# Shaping a nanobody against a DUF559 protein

Our starting design is a 126-residue nanobody that rests mainly through its CDR3 loop on a strand and nearby helices of a DUF559 domain-containing protein from Sphingomonadales.

Target: MTLPEVLLWQLLKSRPTGLKFRKQHPIGDLVADFYCDATKTVIEVDGVVHDLGTQPESDLKRDTVLRARGYRVVRIPAVEVLRDPTAMVEAILAACHSAPPPSALRAATSPGGGGS

Starting nanobody: QVQLVESGGGLVQAGGSLRLSCAVSGRTDYIYAIGWFRQAPGKEREFVATIRRRDGSTLYADSVKGRFTISRDTAKNMVFLQMNSLKIEDTALYYCAVNTIYLDTPSENQKIYNYWGQGTQVTVSS

The predicted pose of the binder on its target:
């Protein structure tokens, strides 16, 4: 684990708000940096600094697969964890407690006539 | 490492308009959304509006829909809140806030926003 991941784990392992987190959790062919099963939330710590305007297609594909399986994806910049790991845990917990994307709608949720 | 400076607050009569500005500087490459929150005396801070950096999609609190418009100038790293048809209940300290966490959908939860400005006061008089 990288230093940002160690810092996050030190806080997440205490089960903040009662949520249990797992580290380095396998999901099919993928390994999530952290995972909360109760909320089906995958947490990824991004160490790459400057491609935010052009996210790699593999990240988009990975996120799409995870969402289709009912997982929520949260991505956190490593530099923000280093700066204030407590604030990042607060944000992770807030994301975990949000209403999940409606995976129960099974990709039929994108009606073609939904526009303005 | 993100700095936020709000401006444009002031005293305005009910029915009037104000435009708030938020200048964002520092490490802006991690920004996913920029939003506005407000806090009236004796009340909890509440969500007003947010705009997602990547596609410009917006989310508004029900209490401001149709009256407030959030917009951005990506070239200048600025976000604006145009407030029309102001009401006395819009009186509050208005905060600009930045979300550096990628989420699947825009969020109104203030805990997701990890950088905050000092706030600019908006006072609406009768």

Residues are numbered sequentially along each chain, without an antibody scheme. Every structure and outcome here is computed, and none is measured.

In CDR3, Ile101 nestles against the target's Ile76, Met88 and Ala91. Binder residues Tyr102, Leu103 and Asp104 follow the target strand from Arg75 back to Val73, while binder Asn114 and Tyr115 hydrogen-bond to target Glu80. From CDR1, Tyr30 covers target Pro77 and Val79.

Each round mutates the template, the best design so far, and only improvements carry forward.

## Round 1: Serine in place of Arg54

Arg54, in CDR2, has no lasting contact with the target. When it comes to serine here, predicted binding stays about where it was. Ser54 meets target Leu52, to no evident benefit.

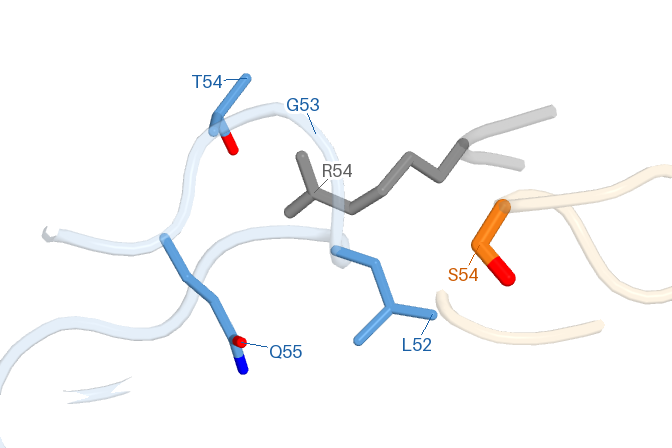
Serine (orange) in place of Arg54 (gray), with target residues Leu52 to Gln55 (blue). The close-ups each come from a single predicted structure, whose polar contacts are dashed; some don't hold up in repeat predictions, and the text doesn't count them.

## Round 2: Leucine in place of Arg27, tryptophan of Tyr102, phenylalanine of Tyr115

Arg27 in CDR1 has no regular partner. Tyr102 leans on target Arg75, their backbones hydrogen-bonded, and Tyr115 bonds to target Glu80.

In silico, affinity declines sharply relative to the template. The variant cannot be placed reliably. Phenylalanine lacks the hydroxyl that probably bonds to Glu80, but any of these mutations could be responsible.

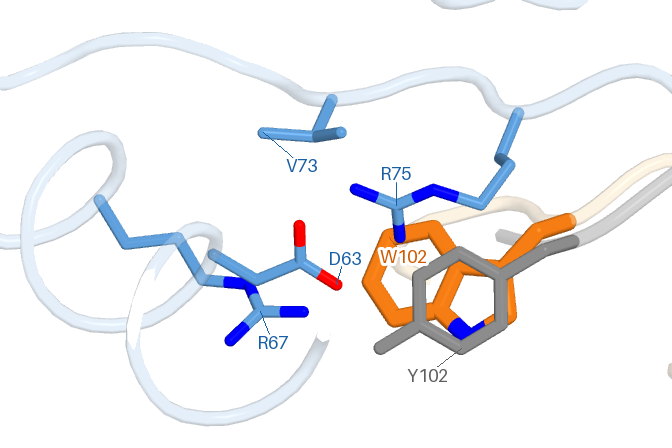
Tryptophan in place of Tyr102, with target Asp63, Arg67 and Arg75.

## Round 3: Threonine in place of Arg54

This mutation again replaces the unengaged CDR2 arginine. Computationally, the variant binds comparably to the template. Like serine, threonine reaches target Leu52, suggesting that this contact adds little.

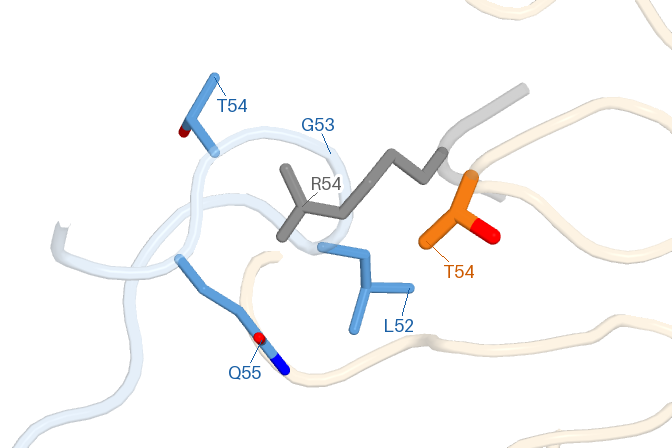
Threonine in place of Arg54, with target Leu52 to Gln55.

## Round 4: Proline in place of Tyr102

Tyr102 pairs its backbone with that of target Arg75. With proline, predicted binding gets far worse, and no dependable arrangement emerges. Proline has no amide hydrogen and restricts the backbone, so it probably disrupts the strand pairing.

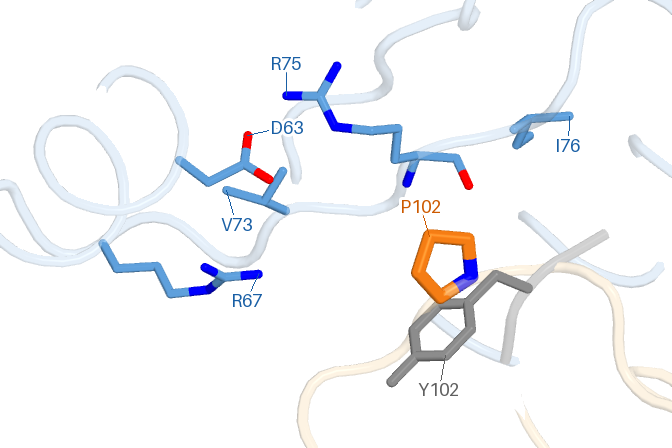
Proline in place of Tyr102, with target Val73, Arg75 and Ile76.

## Round 5: Valine in place of Thr100

Thr100 in CDR3 only grazes target Arg75, Pro77 and Glu80. In silico, the variant's affinity improves, making it the new template.

Val100 settles against target Pro77 and Glu80, although binder Asn114 loses its hydrogen bond to the latter. Exchanging a hydroxyl for a methyl preserves the branched shape and likely suits the nonpolar proline ring.

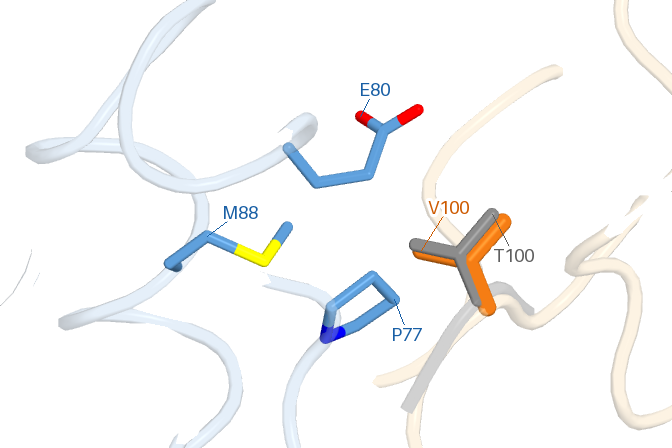
Valine in place of Thr100, with target Pro77, Glu80 and Met88.

## Round 6: Tryptophan in place of Lys111

Lys111 in CDR3 brushes Ala91 and Ala94 on a target helix. Computationally, the variant binds less well than the template. The large ring only skims those alanines and target Glu90, so it apparently finds no pocket to fill.

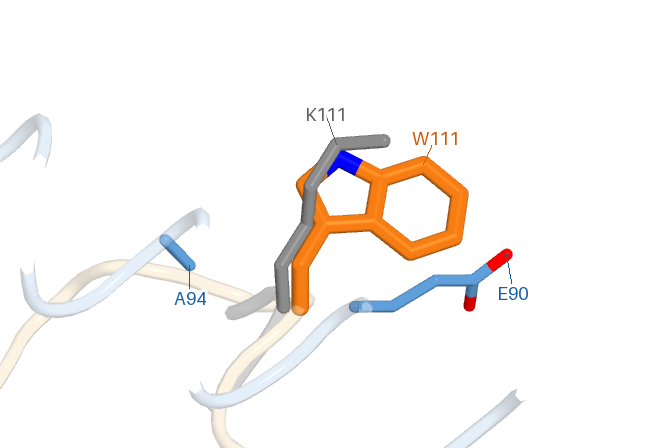
Tryptophan in place of Lys111, with target Glu90 and Ala94.

## Round 7: Valine in place of Ile112

Ile112 in CDR3 rests on target Ala94 and Ala95. With valine, predicted binding stays roughly where it was. The shorter side chain touches them and target Ala91 only lightly, suggesting that snug packing here is dispensable.

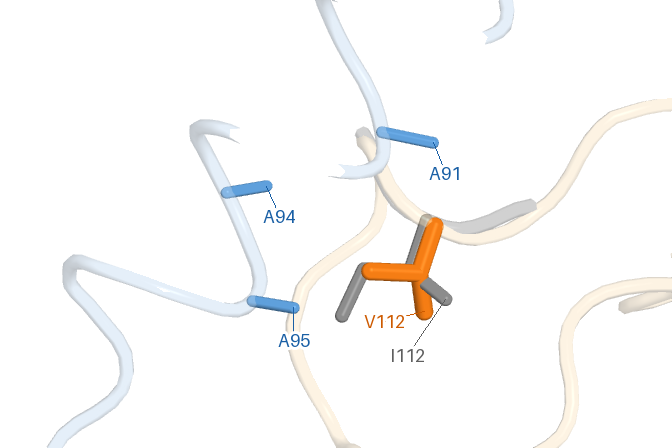
Valine in place of Ile112, with target Ala91, Ala94 and Ala95.

## Round 8: Glutamate in place of Asp29

Asp29 in CDR1 just reaches target His50. In silico, affinity is on par with the template. Glu29 loses that contact, and binder Tyr30 gives up the hydrogen bond and packing it has with target Glu80 in the template. Those interactions appear expendable.

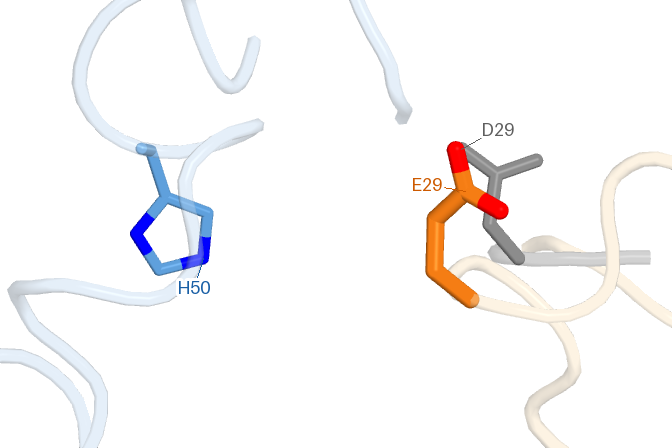
Glutamate in place of Asp29, with target His50.

## Round 9: Glutamate in place of Tyr102

The tyrosine lies against target Arg75, paired through the backbone. Computationally, the glutamate variant binds comparably to the template.

Both interactions survive, so the ring seems unnecessary. However, Glu102 sits near the target's acidic Asp46 and Asp63, where repulsion may offset any attraction to the arginine. Binder Ile112 also slips off target Ala95.

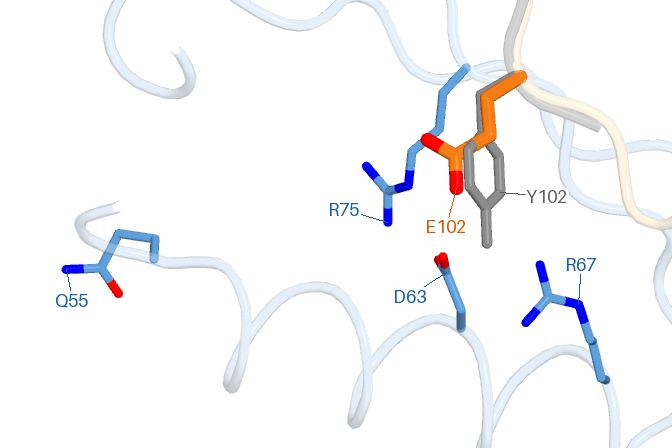
Glutamate in place of Tyr102, with target Asp63, Arg67 and Arg75.

## Round 10: Serine in place of Tyr30, asparagine of Leu103, tyrosine of Asp104

Tyr30 covers target Pro77, Val79 and Glu80, Leu103 sits on target Val74, and Asp104 forms a salt bridge with target Arg67. When it comes to this trio, predicted binding gets much worse.

The nanobody shifts, bringing its Thr105 against target Pro101. Ser30 keeps only target Pro77, Asn103 grazes target Val73 and Ala95, and Tyr104 lies against target Arg67 with a hydrogen bond. Lost nonpolar packing and lost charge pairing may both contribute.

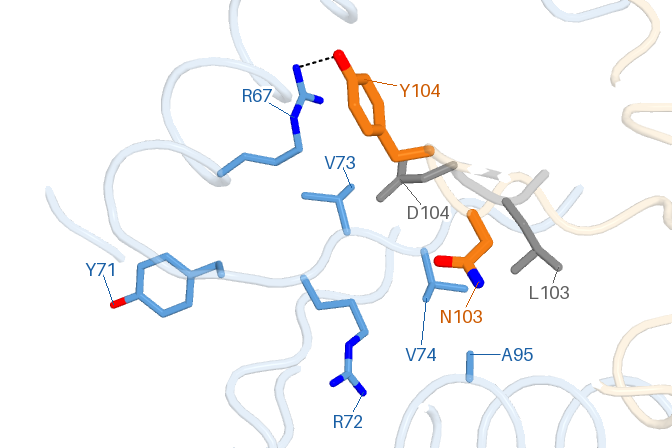
Tyrosine in place of Asp104 and asparagine in place of Leu103, with target Arg67, Val73, Val74 and Ala95.

## Round 11: Glutamine in place of Tyr30, serine of Val100, aspartate of Tyr102

Tyr30 and Val100 both contact target Pro77 and Glu80, while Tyr102 pairs with target Arg75. In silico, affinity falls far below the template's, and no trustworthy placement remains. Stripping nonpolar cover from the target proline is a plausible cause, but the mutations' effects cannot be separated.

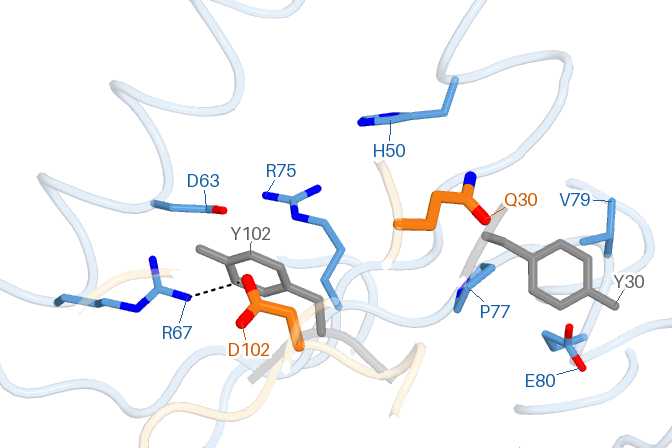
Aspartate in place of Tyr102 and glutamine in place of Tyr30, with target Arg75, Pro77, Val79 and Glu80.

## Round 12: Arginine in place of Asn109

Asn109 in CDR3 makes only glancing contact with target Ala94. Computationally, the variant binds far less well than the template, and its position on the target is uncertain. So faint a contact does not explain the loss; perhaps asparagine supports the loop's shape.

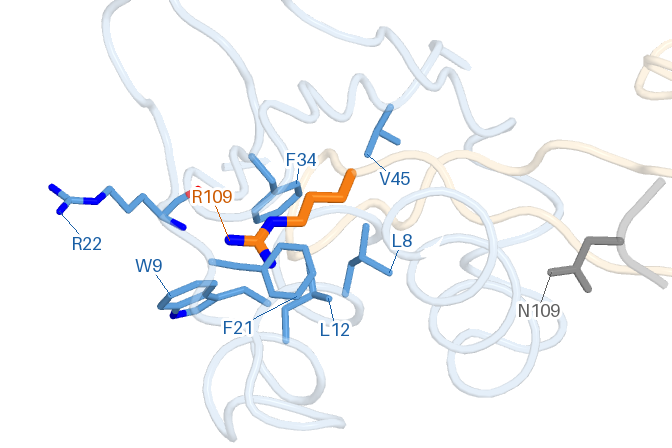
Arginine in place of Asn109, overlaid on the earlier design's pose, with target Trp9, Phe21, Arg22 and Phe34.

## Round 13: Tryptophan in place of Arg53, glutamate of Thr105, valine of Ile112

Neither Arg53 in CDR2 nor Thr105 in CDR3 consistently meets the target, while Ile112 rests on target Ala94 and Ala95. With these mutations, predicted binding gets better, and all three enter the template.

Trp53 and Glu105 remain unengaged, Val112 skims target Ala91 and Ala94, and binder Asp104 gains contact with target Arg72. Valine alone changes little in round 7, which points to the other mutations or the combination. The contacts offer no clear explanation.

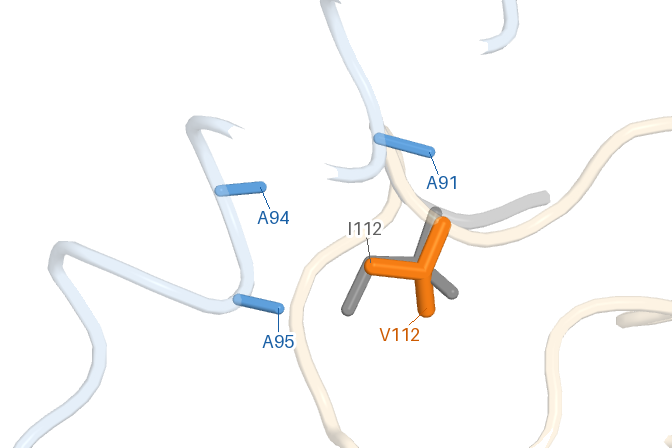
Valine in place of Ile112, with target Ala91, Ala94 and Ala95.

## Round 14: Aspartate in place of Tyr30

Tyr30 lies across target Pro77, Val79 and Glu80, hydrogen-bonding to the last. In silico, the variant's affinity roughly matches that of the template, which stays in place.

Asp30 retains only the proline contact and brings a negative charge near target Glu80. Binder Val112 settles onto target Ala91, which might compensate.

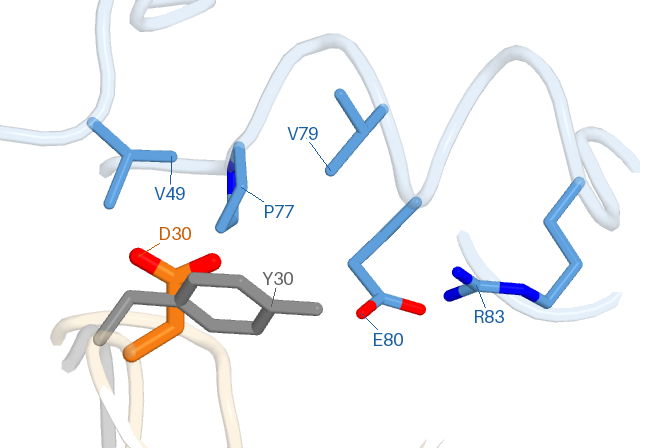
Aspartate in place of Tyr30, with target Pro77, Val79 and Glu80.

## Round 15: Arginine in place of Leu103, tyrosine of Asp104, alanine of Val112

Leu103 sits on target Val74, and Val112 skims the target helix. Asp104 salt-bridges to the target's Arg67, touches its Arg72 and hydrogen-bonds to its Val73 backbone.

Computationally, this variant binds much less favorably than the template, with no reliable docking. As in round 10, binder Leu103 and Asp104 go together, which hints at their importance without isolating either.

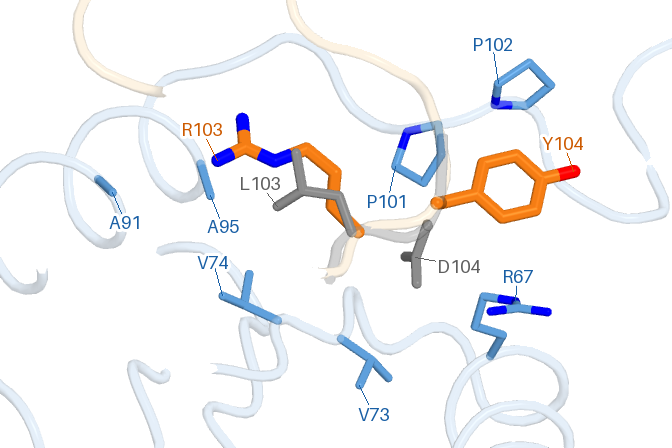
Tyrosine in place of Asp104 and arginine in place of Leu103, with target Arg67, Val73 and Val74.

## Round 16: Leucine in place of Ile101, glutamate of Asp104, alanine of Lys111

Ile101 contacts target Met88 and Ala91, Asp104 engages target Arg67, Arg72 and Val73, and Lys111 brushes target Glu90, Ala91 and Ala94. When it comes to this set, predicted binding gets worse.

Leu101 adds target Val74 and Ile76, while Ala111 grazes just the two alanines. Glu104 keeps the salt bridge but loses target Arg72 and the Val73 backbone bond. The longer acid may fit poorly, though it is not tested alone.

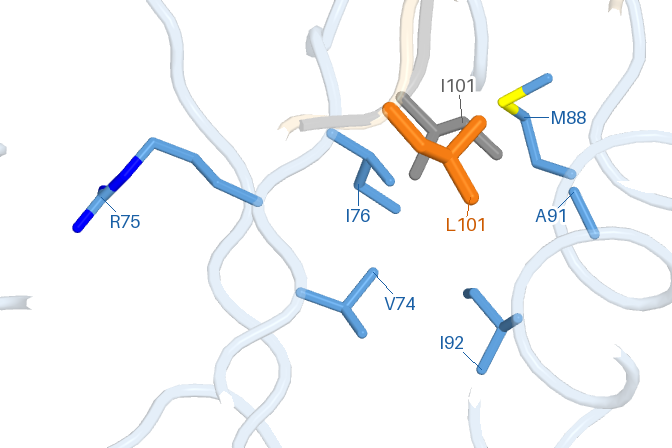
Leucine in place of Ile101, with target Val74, Ile76, Met88 and Ala91.

## Round 17: Glutamine in place of Tyr102

Tyr102 still leans on target Arg75 and pairs with its backbone. In silico, affinity improves over the template, and glutamine is kept.

Gln102 preserves both interactions, so those alone do not explain the gain. A flexible, neutral, polar side chain may suit this charged patch, avoiding the repulsion that glutamate probably meets.

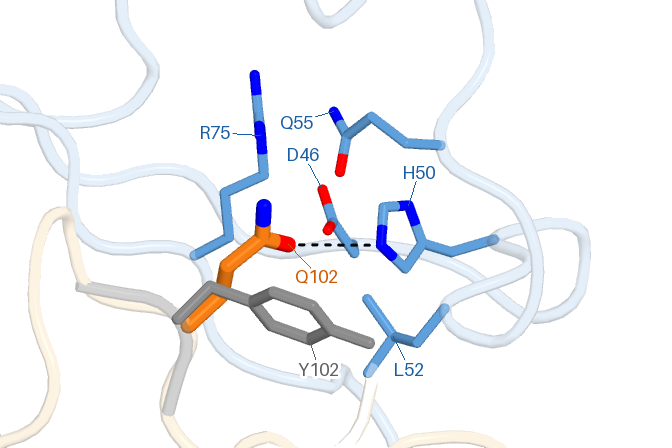
Glutamine in place of Tyr102, with target Asp46, Gln55 and Arg75.

## What this target wants

The best design comes from round 17 and is predicted to bind far better than the start, with a confidently modelled interface. It carries Trp53, Val100, Gln102, Glu105 and Val112.

Final nanobody: QVQLVESGGGLVQAGGSLRLSCAVSGRTDYIYAIGWFRQAPGKEREFVATIRWRDGSTLYADSVKGRFTISRDTAKNMVFLQMNSLKIEDTALYYCAVNVIQLDEPSENQKVYNYWGQGTQVTVSS

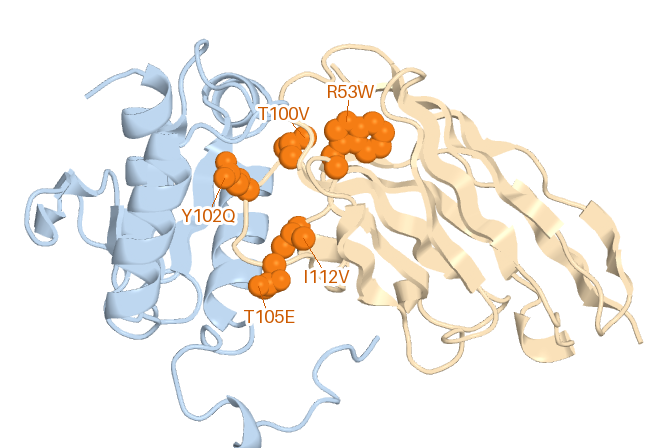
The final complex, with the target pale blue, the binder pale orange and the changed side chains as orange spheres.

The predictions favor a CDR3 that pairs with the target's strand, flanked by nonpolar side chains: valine at 100 beside target Pro77 and Glu80, isoleucine at 101 against target Ile76, Met88 and Ala91, and leucine at 103 on target Val74. At binder position 102 they favor a backbone free to bond with target Arg75, and glutamine fares best.

Aspartate looks safest at binder position 104, although in the final model it rests against target Arg72 without the earlier salt bridge. Binder Tyr115 supplies hydrogen bonds to target Glu80 and Arg83. Binder Tyr30 covers target Pro77 but tolerates aspartate, and positions 29, 54 and 112 also accept the single mutations tried.

The predictions argue against proline at binder position 102, arginine at 109 and tryptophan at 111. They also disfavor the combinations that replace binder Leu103 and Asp104 together, or that put smaller polar residues at 30, 100 and 102 at once.